# Reading the arginine-edged face of an LCI fold domain

## The site and the starting design

The most distinctive residue of this site is an arginine on a strand, beside a phenylalanine and a threonine. It offers a binder positive charge and a greasy surface almost in the same place. The target is an LCI fold domain-containing protein from Morganellaceae, and the binder is a 92-residue minibinder.

Target sequence: MFKKLLMVGAMAAGVFMSSNAMALNKCQNDNVPRNIGGNLYEMYIVNPTDNFANTFERFGIKWYFKGKMGKCEFHTGRPAYQAYYQGRK

Starting binder sequence: DEKRKKIIKALIPEVEDTIEALKKGENNVYIQAQFKDGLFLDVEKEGGEYVVYYDPKPGKDPFSDKALKKRSSDRDEIIKALEEVLEELKAQ

The predicted pose of the binder on its target:
């Protein structure tokens, strides 16, 4: 187990505390459900506007909104919005 | 409805710019919209191929054969598919 993958102990905090400005991360483009244990799946949704349903049904799974991931960037350089969903099959 | 119109208006320039990027030889294109029961669009590169998924009324599986418009390593085929998608978006 790589318990020390972030020696500074706060990977997000280390990135936040960086003095260097970074471009927005590219949008996560993983468009298929991932199994994360048992019958639980996760998936990310990307939209050009900050509009996300509380629930929806796709891939034979009812998906529940779990949180906004914030802005990301399309290859065109324009911001988009990403949200995290989970659901059980 | 109003949310669907907003997404379509935001997507049109993304599709237009993706067409132009492909014409200029850019390789790593990615745009997506997934609006509950209202619209699905996904354009990306998977390995050596580009894929275009578009469905104005997606079902339970947005990556189904119904939504697949083109999968090809040939940029011109992808550009043609995106031009068709663009016309459909503008016709909304």
């Amino acid at each position: 187990m790589f318990k020390k993958l972030l020696m500074v102990g706060a990977m997000a905090a280390g990135v936040f505390m960086s003095s260097n400005a970074m471009a927005l991360n590219k949008c996560q483009n993983d468009n298929v459900p991932r199994n994360i244990g048992g019958n639980l799946y996760e998936m990310y949704i990307v939209n050009p506007t900050d509009n996300f349903a509380n629930t929806f049904e796709r891939f034979g799974i009812k998906w529940y909104f779990k949180g906004k991931m914030g802005k990301c960037e399309f290859h065109t350089g324009r911001p988009a919005y990403q949200a995290y969903y989970q659901g059980r099959k | 409805d109003e949310k669907r119109k907003k997404i379509i208006k935001a997507l049109i320039p993304e599709v237009e710019d993706t067409i132009e990027a492909l014409k200029k030889g850019e390789n790593n294109v990615y745009i997506q919209a997934q609006f509950k029961d209202g619209l699905f669009l996904d354009v990306e590169k998977e390995g050596g191929e580009y894929v275009v998924y578009y469905d104005p009324k997606p079902g339970k599986d947005p990556f189904s054969d119904k939504a697949l418009k083109k999968r090809s390593s040939d940029r011109d085929e992808i550009i043609k598919a995106l031009e068709e998608v663009l016309e459909e978006l503008k016709a909304q």

That arginine is target Arg78, with Phe74 and Thr76 nearby. In the starting design, binder helix 1 reaches it with Glu14 and Asp17, while Ala10 and Leu11 rest against target Pro48. Binder strand 1 runs along target Ile45 to Asn47, and a later binder loop approaches target Glu57. Every structure here is a model, and every verdict on binding is a computed prediction from those models, not a laboratory measurement. The starting design is the first reference.

## His75 and the edge strand

The first candidate carries Thr18Gln, near the end of helix 1, and Val29Thr, in the loop before strand 1. Together they are predicted to destabilize the complex with the target. In the reference, Thr18 hydrogen-bonds to target His75 and Val29 lies against the same residue. The model finds no dependable placement for either replacement. Gln18 is longer and Thr29 more polar, which may disturb a snug contact, but the pair cannot be separated. The reference stands.

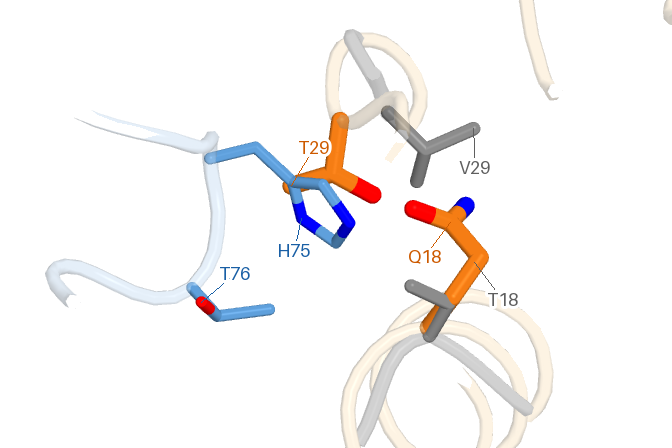
Thr18Gln and Val29Thr near target His75 and Thr76, with the old side chains in gray, the new ones in orange and the target in blue. Only one of the repeated predictions is pictured each time, with dashes for its possible hydrogen bonds; a bond that most other predictions lack is treated as absent in the text.

The next candidate changes strand 1 with Gln32Leu and Gln34Arg. Its modelled affinity, set against the reference, comes out behind. Gln32 hydrogen-bonds to target Asn31 and to the backbone of Val46; Gln34 lies against Ile45 while its own backbone bonds to Asn47. Neither contact set is reliably placed in the variant. A leucine side chain cannot hydrogen-bond, a likely part of the loss. The reference is unchanged.

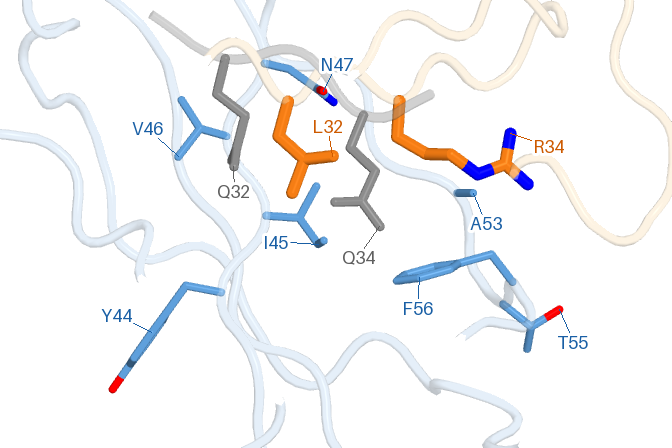
Gln32Leu and Gln34Arg beside target residues including Ile45, Val46 and Asn47.

## Arg78, Asn31 and Pro48

Here the candidate combines Glu14Lys and Asp17Glu on helix 1 with Lys60Phe in the loop near Glu57. Of the two, the reference is the predicted better binder. Glu14 and Asp17 both form salt bridges with target Arg78, and Lys60 lies against target Glu57. The variant's versions of these contacts cannot be modelled with confidence. Lys14 would put positive charge near Arg78, which plausibly hurts, although three substitutions share the result. None is kept.

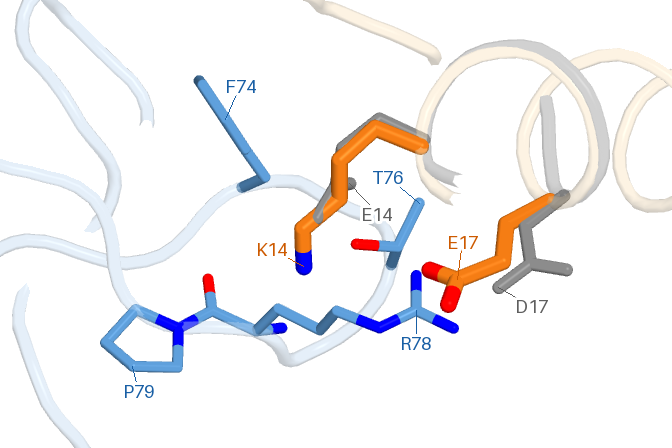
Glu14Lys and Asp17Glu near target Phe74, Thr76 and Arg78.

Strand 1 is tested again with Gln32Val, joined by Lys36Asn in the loop that follows. All told, the variant is expected to bind the target more weakly. Gln32's hydrogen bonds to Asn31 and the Val46 backbone are at stake, as is Lys36's contact with target Ala53, and the model does not settle on a position for either new residue. Valine, like leucine, has no polar group to replace those of glutamine. The reference stays.

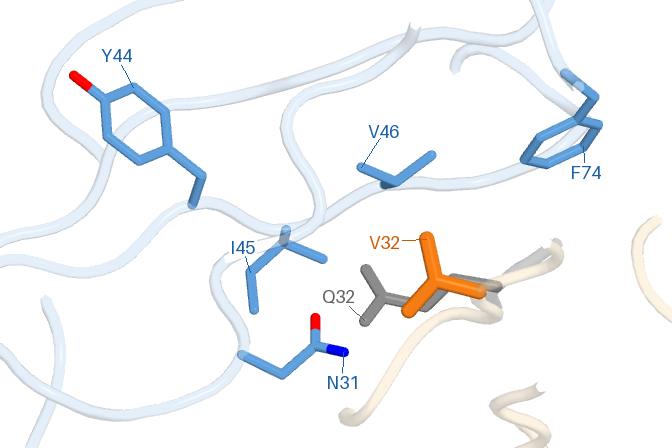
Gln32Val near target Asn31, Ile45 and Val46.

Ala10Leu, on helix 1, comes with Phe35Arg, in the loop after strand 1. The pair is predicted to leave the complex with the target about unchanged. Leu10 still rests against target Pro48, as Ala10 does. Phe35 has only a marginal contact with target Asn47, and Arg35 exchanges it for equally marginal ones with Thr55 and Phe56. Binder Lys6 also gains a contact with Thr49. With little of substance altered, an even result is unsurprising. The reference is retained.

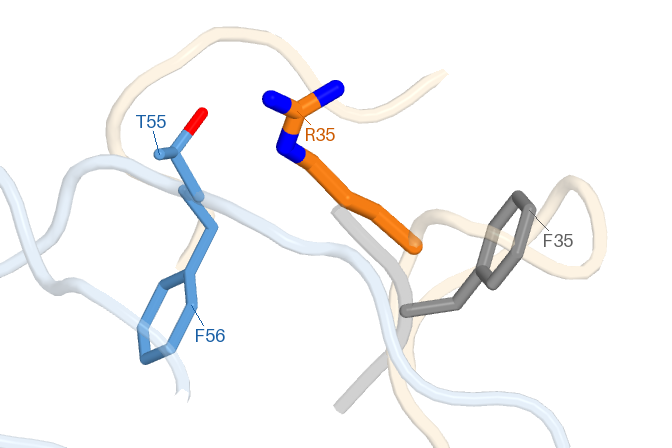
Phe35Arg near target Thr55 and Phe56.

## Strand 2 and Arg58

Now Phe40His, on strand 2, is paired with Lys60Gln, in the loop. The predicted affinity of this variant comes out far ahead of the reference. Phe40 has no steady target contact, whereas His40 hydrogen-bonds to target Arg58 and lies against it. Lys60 gives up its contact with Glu57, and Gln60 only grazes Gly60. Binder Ile7, Tyr30 and Phe35 gain contacts with Asn51, Phe74 and Phe52, while Glu44 loses its hydrogen bond to Asn31. Histidine's polar ring probably suits Arg58 better than phenylalanine's, but the two substitutions are not separated. Both are carried forward in the new reference.

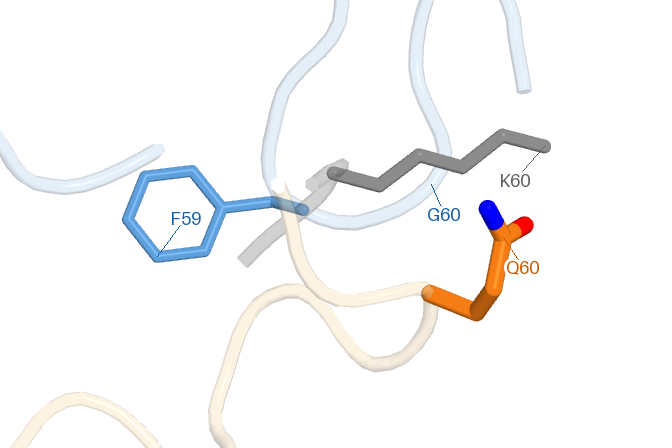
Lys60Gln near target Phe59 and Gly60.

## Helix 1 against the hydrophobic patch

The following candidate joins Ile7His and Glu14Thr on helix 1 with Pro58Tyr in the loop. The better predicted binder is the reference, by a wide margin. There, Ile7 touches target Pro48 and Asn51, Glu14 contacts Phe74 and Thr76 and pairs with Arg78, and Pro58 makes only a slight contact with Glu57. The variant offers no trustworthy picture of the replacements. Threonine is shorter and uncharged, so it cannot keep the salt bridge, though the other two changes may also contribute. All three are dropped.

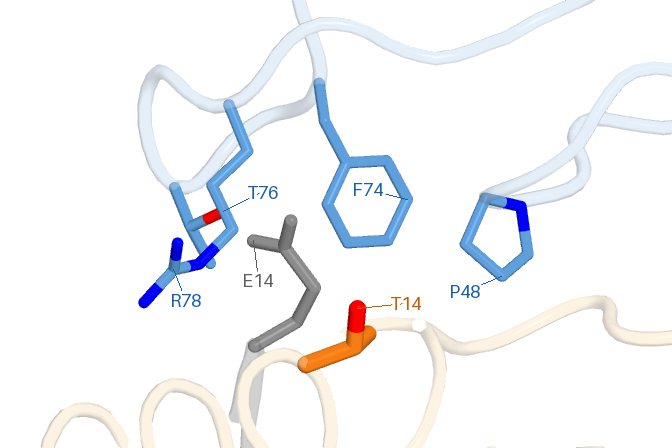
Glu14Thr near target Pro48, Phe74, Thr76 and Arg78.

Asp17Tyr and Thr18Tyr place two aromatic rings side by side in the sequence of helix 1. This variant is predicted to bind the target far more weakly. Asp17 supplies a salt bridge to Arg78 and Thr18 a hydrogen bond to His75; neither tyrosine is placed convincingly. Losing the negative charge opposite Arg78 is a reasonable suspect, as is the added bulk. The reference remains as it was.

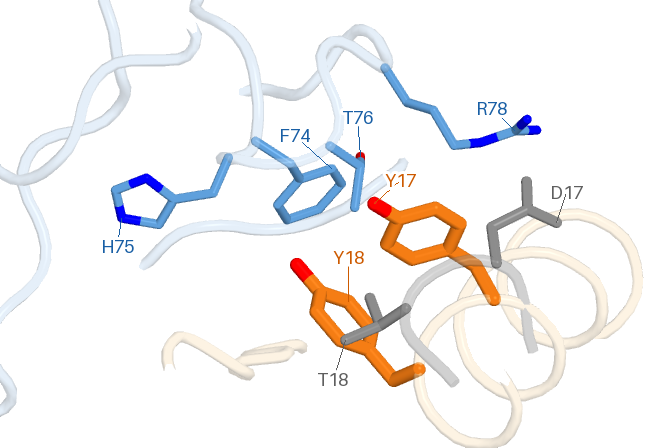
Asp17Tyr and Thr18Tyr near target Phe74, His75, Thr76 and Arg78.

Leu11Tyr, on helix 1, is tried with Pro62Met, in the loop. The pair is predicted to destabilize the complex strongly. In the reference, Leu11 rests against target Pro48, and Pro62 against Phe59 and Lys89. The modelled variant gives no firm position for either newcomer. Tyrosine is larger and more polar than leucine, which may not suit the Pro48 contact, but Pro62Met could matter as much. Neither is adopted.

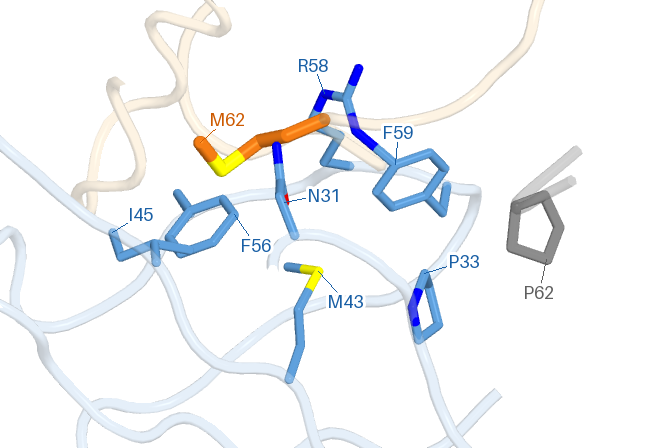
Pro62Met near target residues including Ile45, Phe56, Arg58 and Phe59.

## From Pro48 to the Glu57 loop

Ile7Asn and Glu14Trp, both on helix 1, arrive with Gln60Lys in the loop. The computed affinity comes out ahead of the reference. Asn7 hydrogen-bonds to target Thr49 and Asn51, where Ile7 had only nonpolar contacts. Trp14 gives up the salt bridge with Arg78 but lies across Val46, Asn47, Pro48, Phe74 and Ala80. Lys60 has no steady contact. The binder also shifts on the target, and Thr18 and Val29 lose His75 while Tyr30 gains a backbone hydrogen bond to it. Tryptophan's broad aromatic surface plausibly repays the lost charge, but the credit is shared. All three substitutions enter the reference.

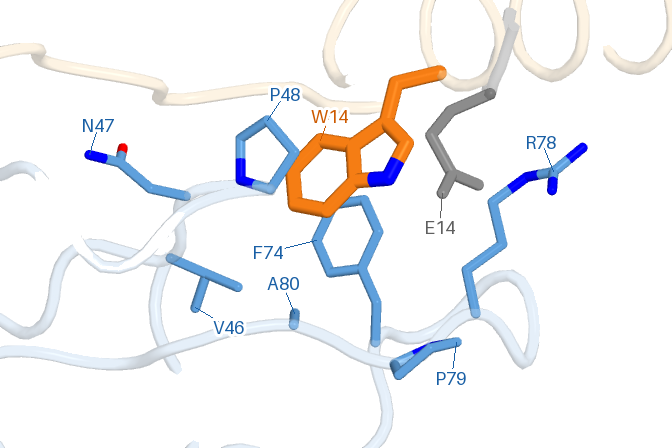
Glu14Trp near target Val46, Asn47, Pro48, Phe74 and Ala80.

Lys6Leu, on helix 1, is combined with Phe63Val, in the loop. Of the two designs, the variant is the predicted better binder. Leu6 keeps the same faint contact with target Thr49 as Lys6, and Val63 still lies against Glu57 as Phe63 did. The differences are around them: binder Asp61 now hydrogen-bonds to Thr55, and Pro62 and Ser64 form backbone hydrogen bonds with Glu57. The smaller valine may let this loop sit closer, though that is not isolated. Both substitutions are carried forward.

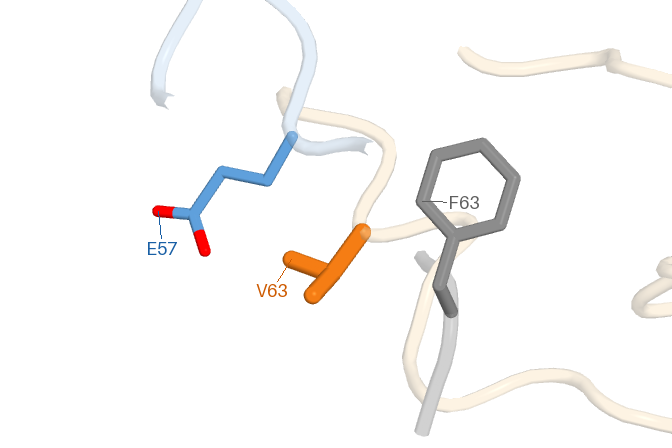
Phe63Val near target Glu57.

## Asn31 and Arg58 together

Gln32Asn on strand 1, Asp42Asn on strand 2 and Asp61Asn in the loop form the next candidate. It is predicted to bind the target more weakly. Asn32 keeps contact with Asn31 and bonds to Val46 and Arg58. Asn42, however, only lies against Arg58, where Asp42 forms a salt bridge, and Asn61 loses the hydrogen bond to Thr55. Binder Glu46 loses its own salt bridge with Arg58 too. Weaker charge pairing at Arg58 is the likeliest cause, though not a proven one. The reference holds.

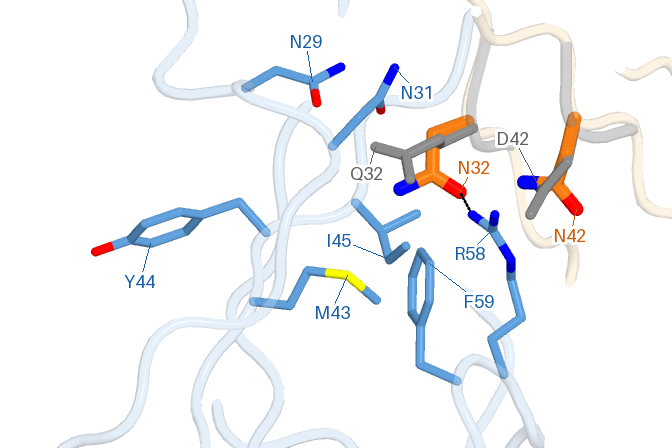
Gln32Asn and Asp42Asn near target residues including Asn31, Ile45 and Arg58.

Pro13Arg and Trp14Lys, on helix 1, are joined by Val63Asn in the loop. This set is predicted to destabilize the complex severely. Trp14 has its wide contact from Val46 to Ala80, Val63 touches Glu57, and Pro13 merely brushes Arg78. None of the three new side chains can be located reliably. Two added positive charges near Arg78 and the loss of an aromatic surface both look unfavorable. The reference is untouched.

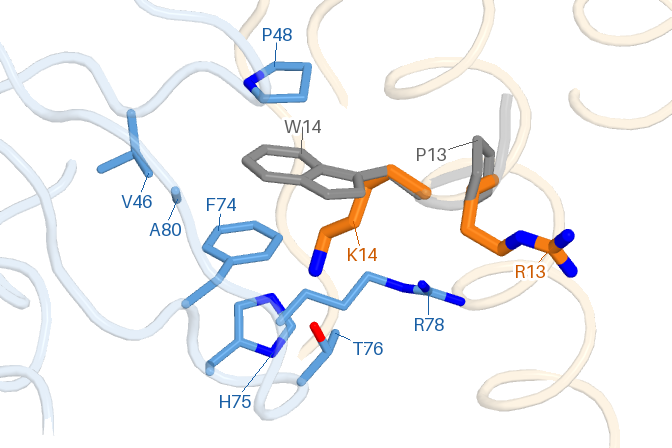
Pro13Arg and Trp14Lys near target Val46, Pro48, Phe74, Arg78 and Ala80.

Gln32Asn and Asp61Asn return, this time with Leu39Pro in the loop before strand 2 and with Asp42 left in place. The predicted affinity comes out ahead of the reference. Asn32 hydrogen-bonds to target Asn31, and Asn61 exchanges Thr55 for Lys62. Position 39 touches nothing steadily before or after, yet nearby Asp37 gains hydrogen bonds to Asn51, and Glu44 gains one to Asn31. Proline's restricted backbone may help that loop, but this is only an inference. All three substitutions join the reference.

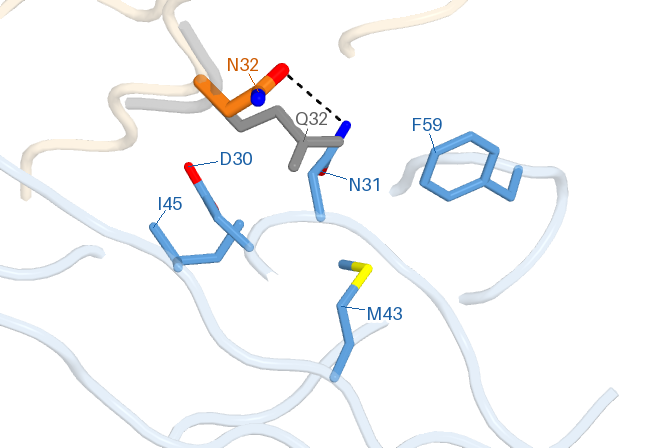
Gln32Asn near target Asp30, Asn31 and Ile45.

## The Asn51 loop and helix 1 again

Ala10Ile, on helix 1, is paired with Lys36Arg, in the loop after strand 1. The reference is the better predicted binder, by a large margin. Ile10 touches Pro48 and also Thr49, and Arg36 adds hydrogen bonds to Asn54 and the Phe52 backbone, so the local contacts look richer. Elsewhere, Pro62 loses Phe56, and both Pro62 and Ser64 lose their backbone bonds with Glu57. Those losses may count, but the contacts do not fully explain so large a predicted drop. Neither change is kept.

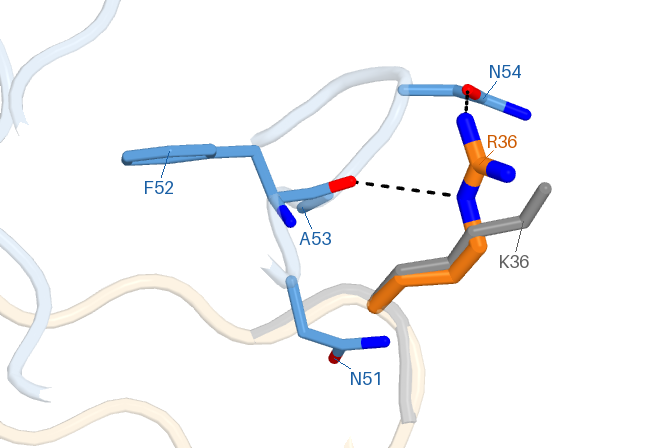
Lys36Arg near target Asn51, Phe52, Ala53 and Asn54.

Pro13Glu, on helix 1, and Gln34Glu, on strand 1, add two negative charges. All told, the variant is predicted to bind the target more weakly. Glu13 forms a salt bridge with Arg78, and Glu34 keeps every contact of Gln34. Against that, Leu11 loses Pro48 and Asp65 loses its packing against Arg58. The gained charge pair apparently does not compensate, and the contacts leave the reason open. The reference stays.

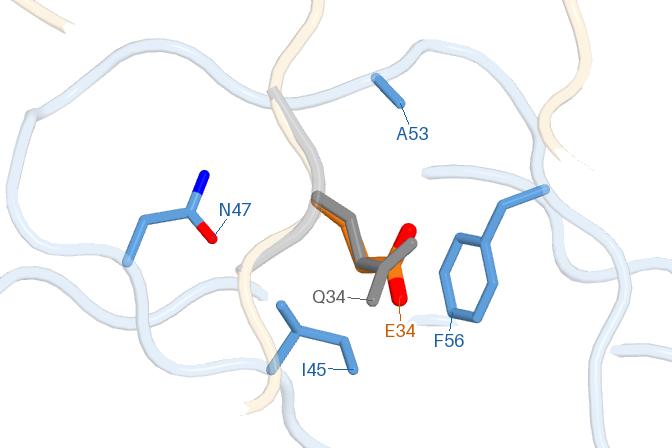
Gln34Glu near target Ile45, Asn47, Ala53 and Phe56.

Asn7Ile and Trp14Met, both on helix 1, form another candidate. They are predicted to destabilize the complex strongly. Ile7 still touches Asn51 but loses the hydrogen bonds to Thr49 and Asn51. Met14 keeps Pro48 and Phe74 but loses Val46, Asn47 and Ala80. Methionine's narrower, non-aromatic side chain covers less of the patch, a sensible reason for some of the predicted loss. Neither is adopted.

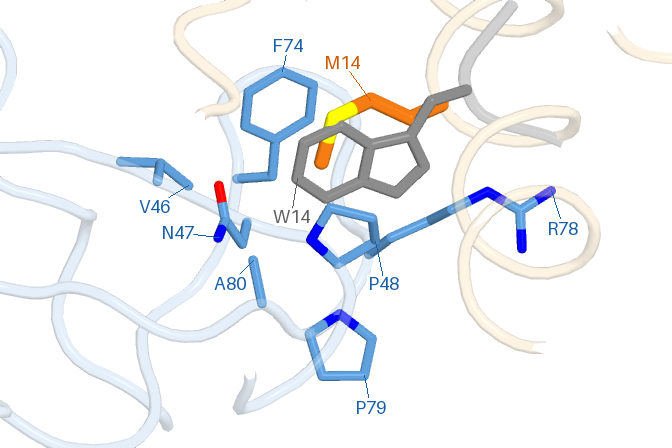
Trp14Met near target Val46, Asn47, Pro48, Phe74 and Ala80.

The best design overall is therefore the reference carrying Lys6Leu, Ile7Asn, Glu14Trp, Gln32Asn, Leu39Pro, Phe40His, Asp61Asn and Phe63Val, with position 60 back to lysine. It is predicted to bind far more strongly than the starting design.

Final binder sequence: DEKRKLNIKALIPWVEDTIEALKKGENNVYINAQFKDGPHLDVEKEGGEYVVYYDPKPGKNPVSDKALKKRSSDRDEIIKALEEVLEELKAQ

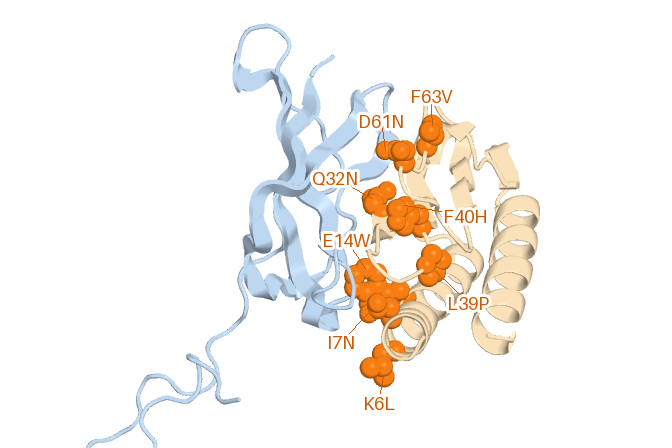
The whole final complex, with the target in pale blue, the binder in pale orange and the side chains that differ from the start shown as orange spheres.

## What this target wants from a binder

The predictions favor a helix that covers the patch around target Pro48 and Phe74. Position 14 carries much of it and seems to want a large aromatic side chain: tryptophan arrives in a design predicted to improve, while lysine, threonine and methionine appear only in designs predicted to be worse, always with other changes. Leu11 and a small or nonpolar residue at 10 suit Pro48, though leucine at 10 brings no predicted gain and isoleucine sits in a pair predicted to do much worse. At 7, asparagine can hydrogen-bond to Thr49 and Asn51. Asp17 is worth keeping for Arg78, since even glutamate appears only in a combination with a predicted loss.

On the strands, position 32 favors a polar amide near Asn31; leucine and valine both accompany predicted losses. Gln34 is best left neutral, as arginine and glutamate each come with a predicted loss of affinity. Target Arg58 is met by acids at 42, 44, 46 and 65, and removing the charge at 42 is a risk. His40 enters with the largest predicted gain, but its contact with Arg58 is absent from the final interface, so its role remains uncertain.

In the loop, Pro62, Val63 and Ser64 hold target Glu57, and disturbing them looks unwise. The things to avoid are positive charge near Arg78, nonpolar side chains at 32, and trust in contact gains alone: the arginine at 36 makes more local contacts in a design predicted to bind much more weakly.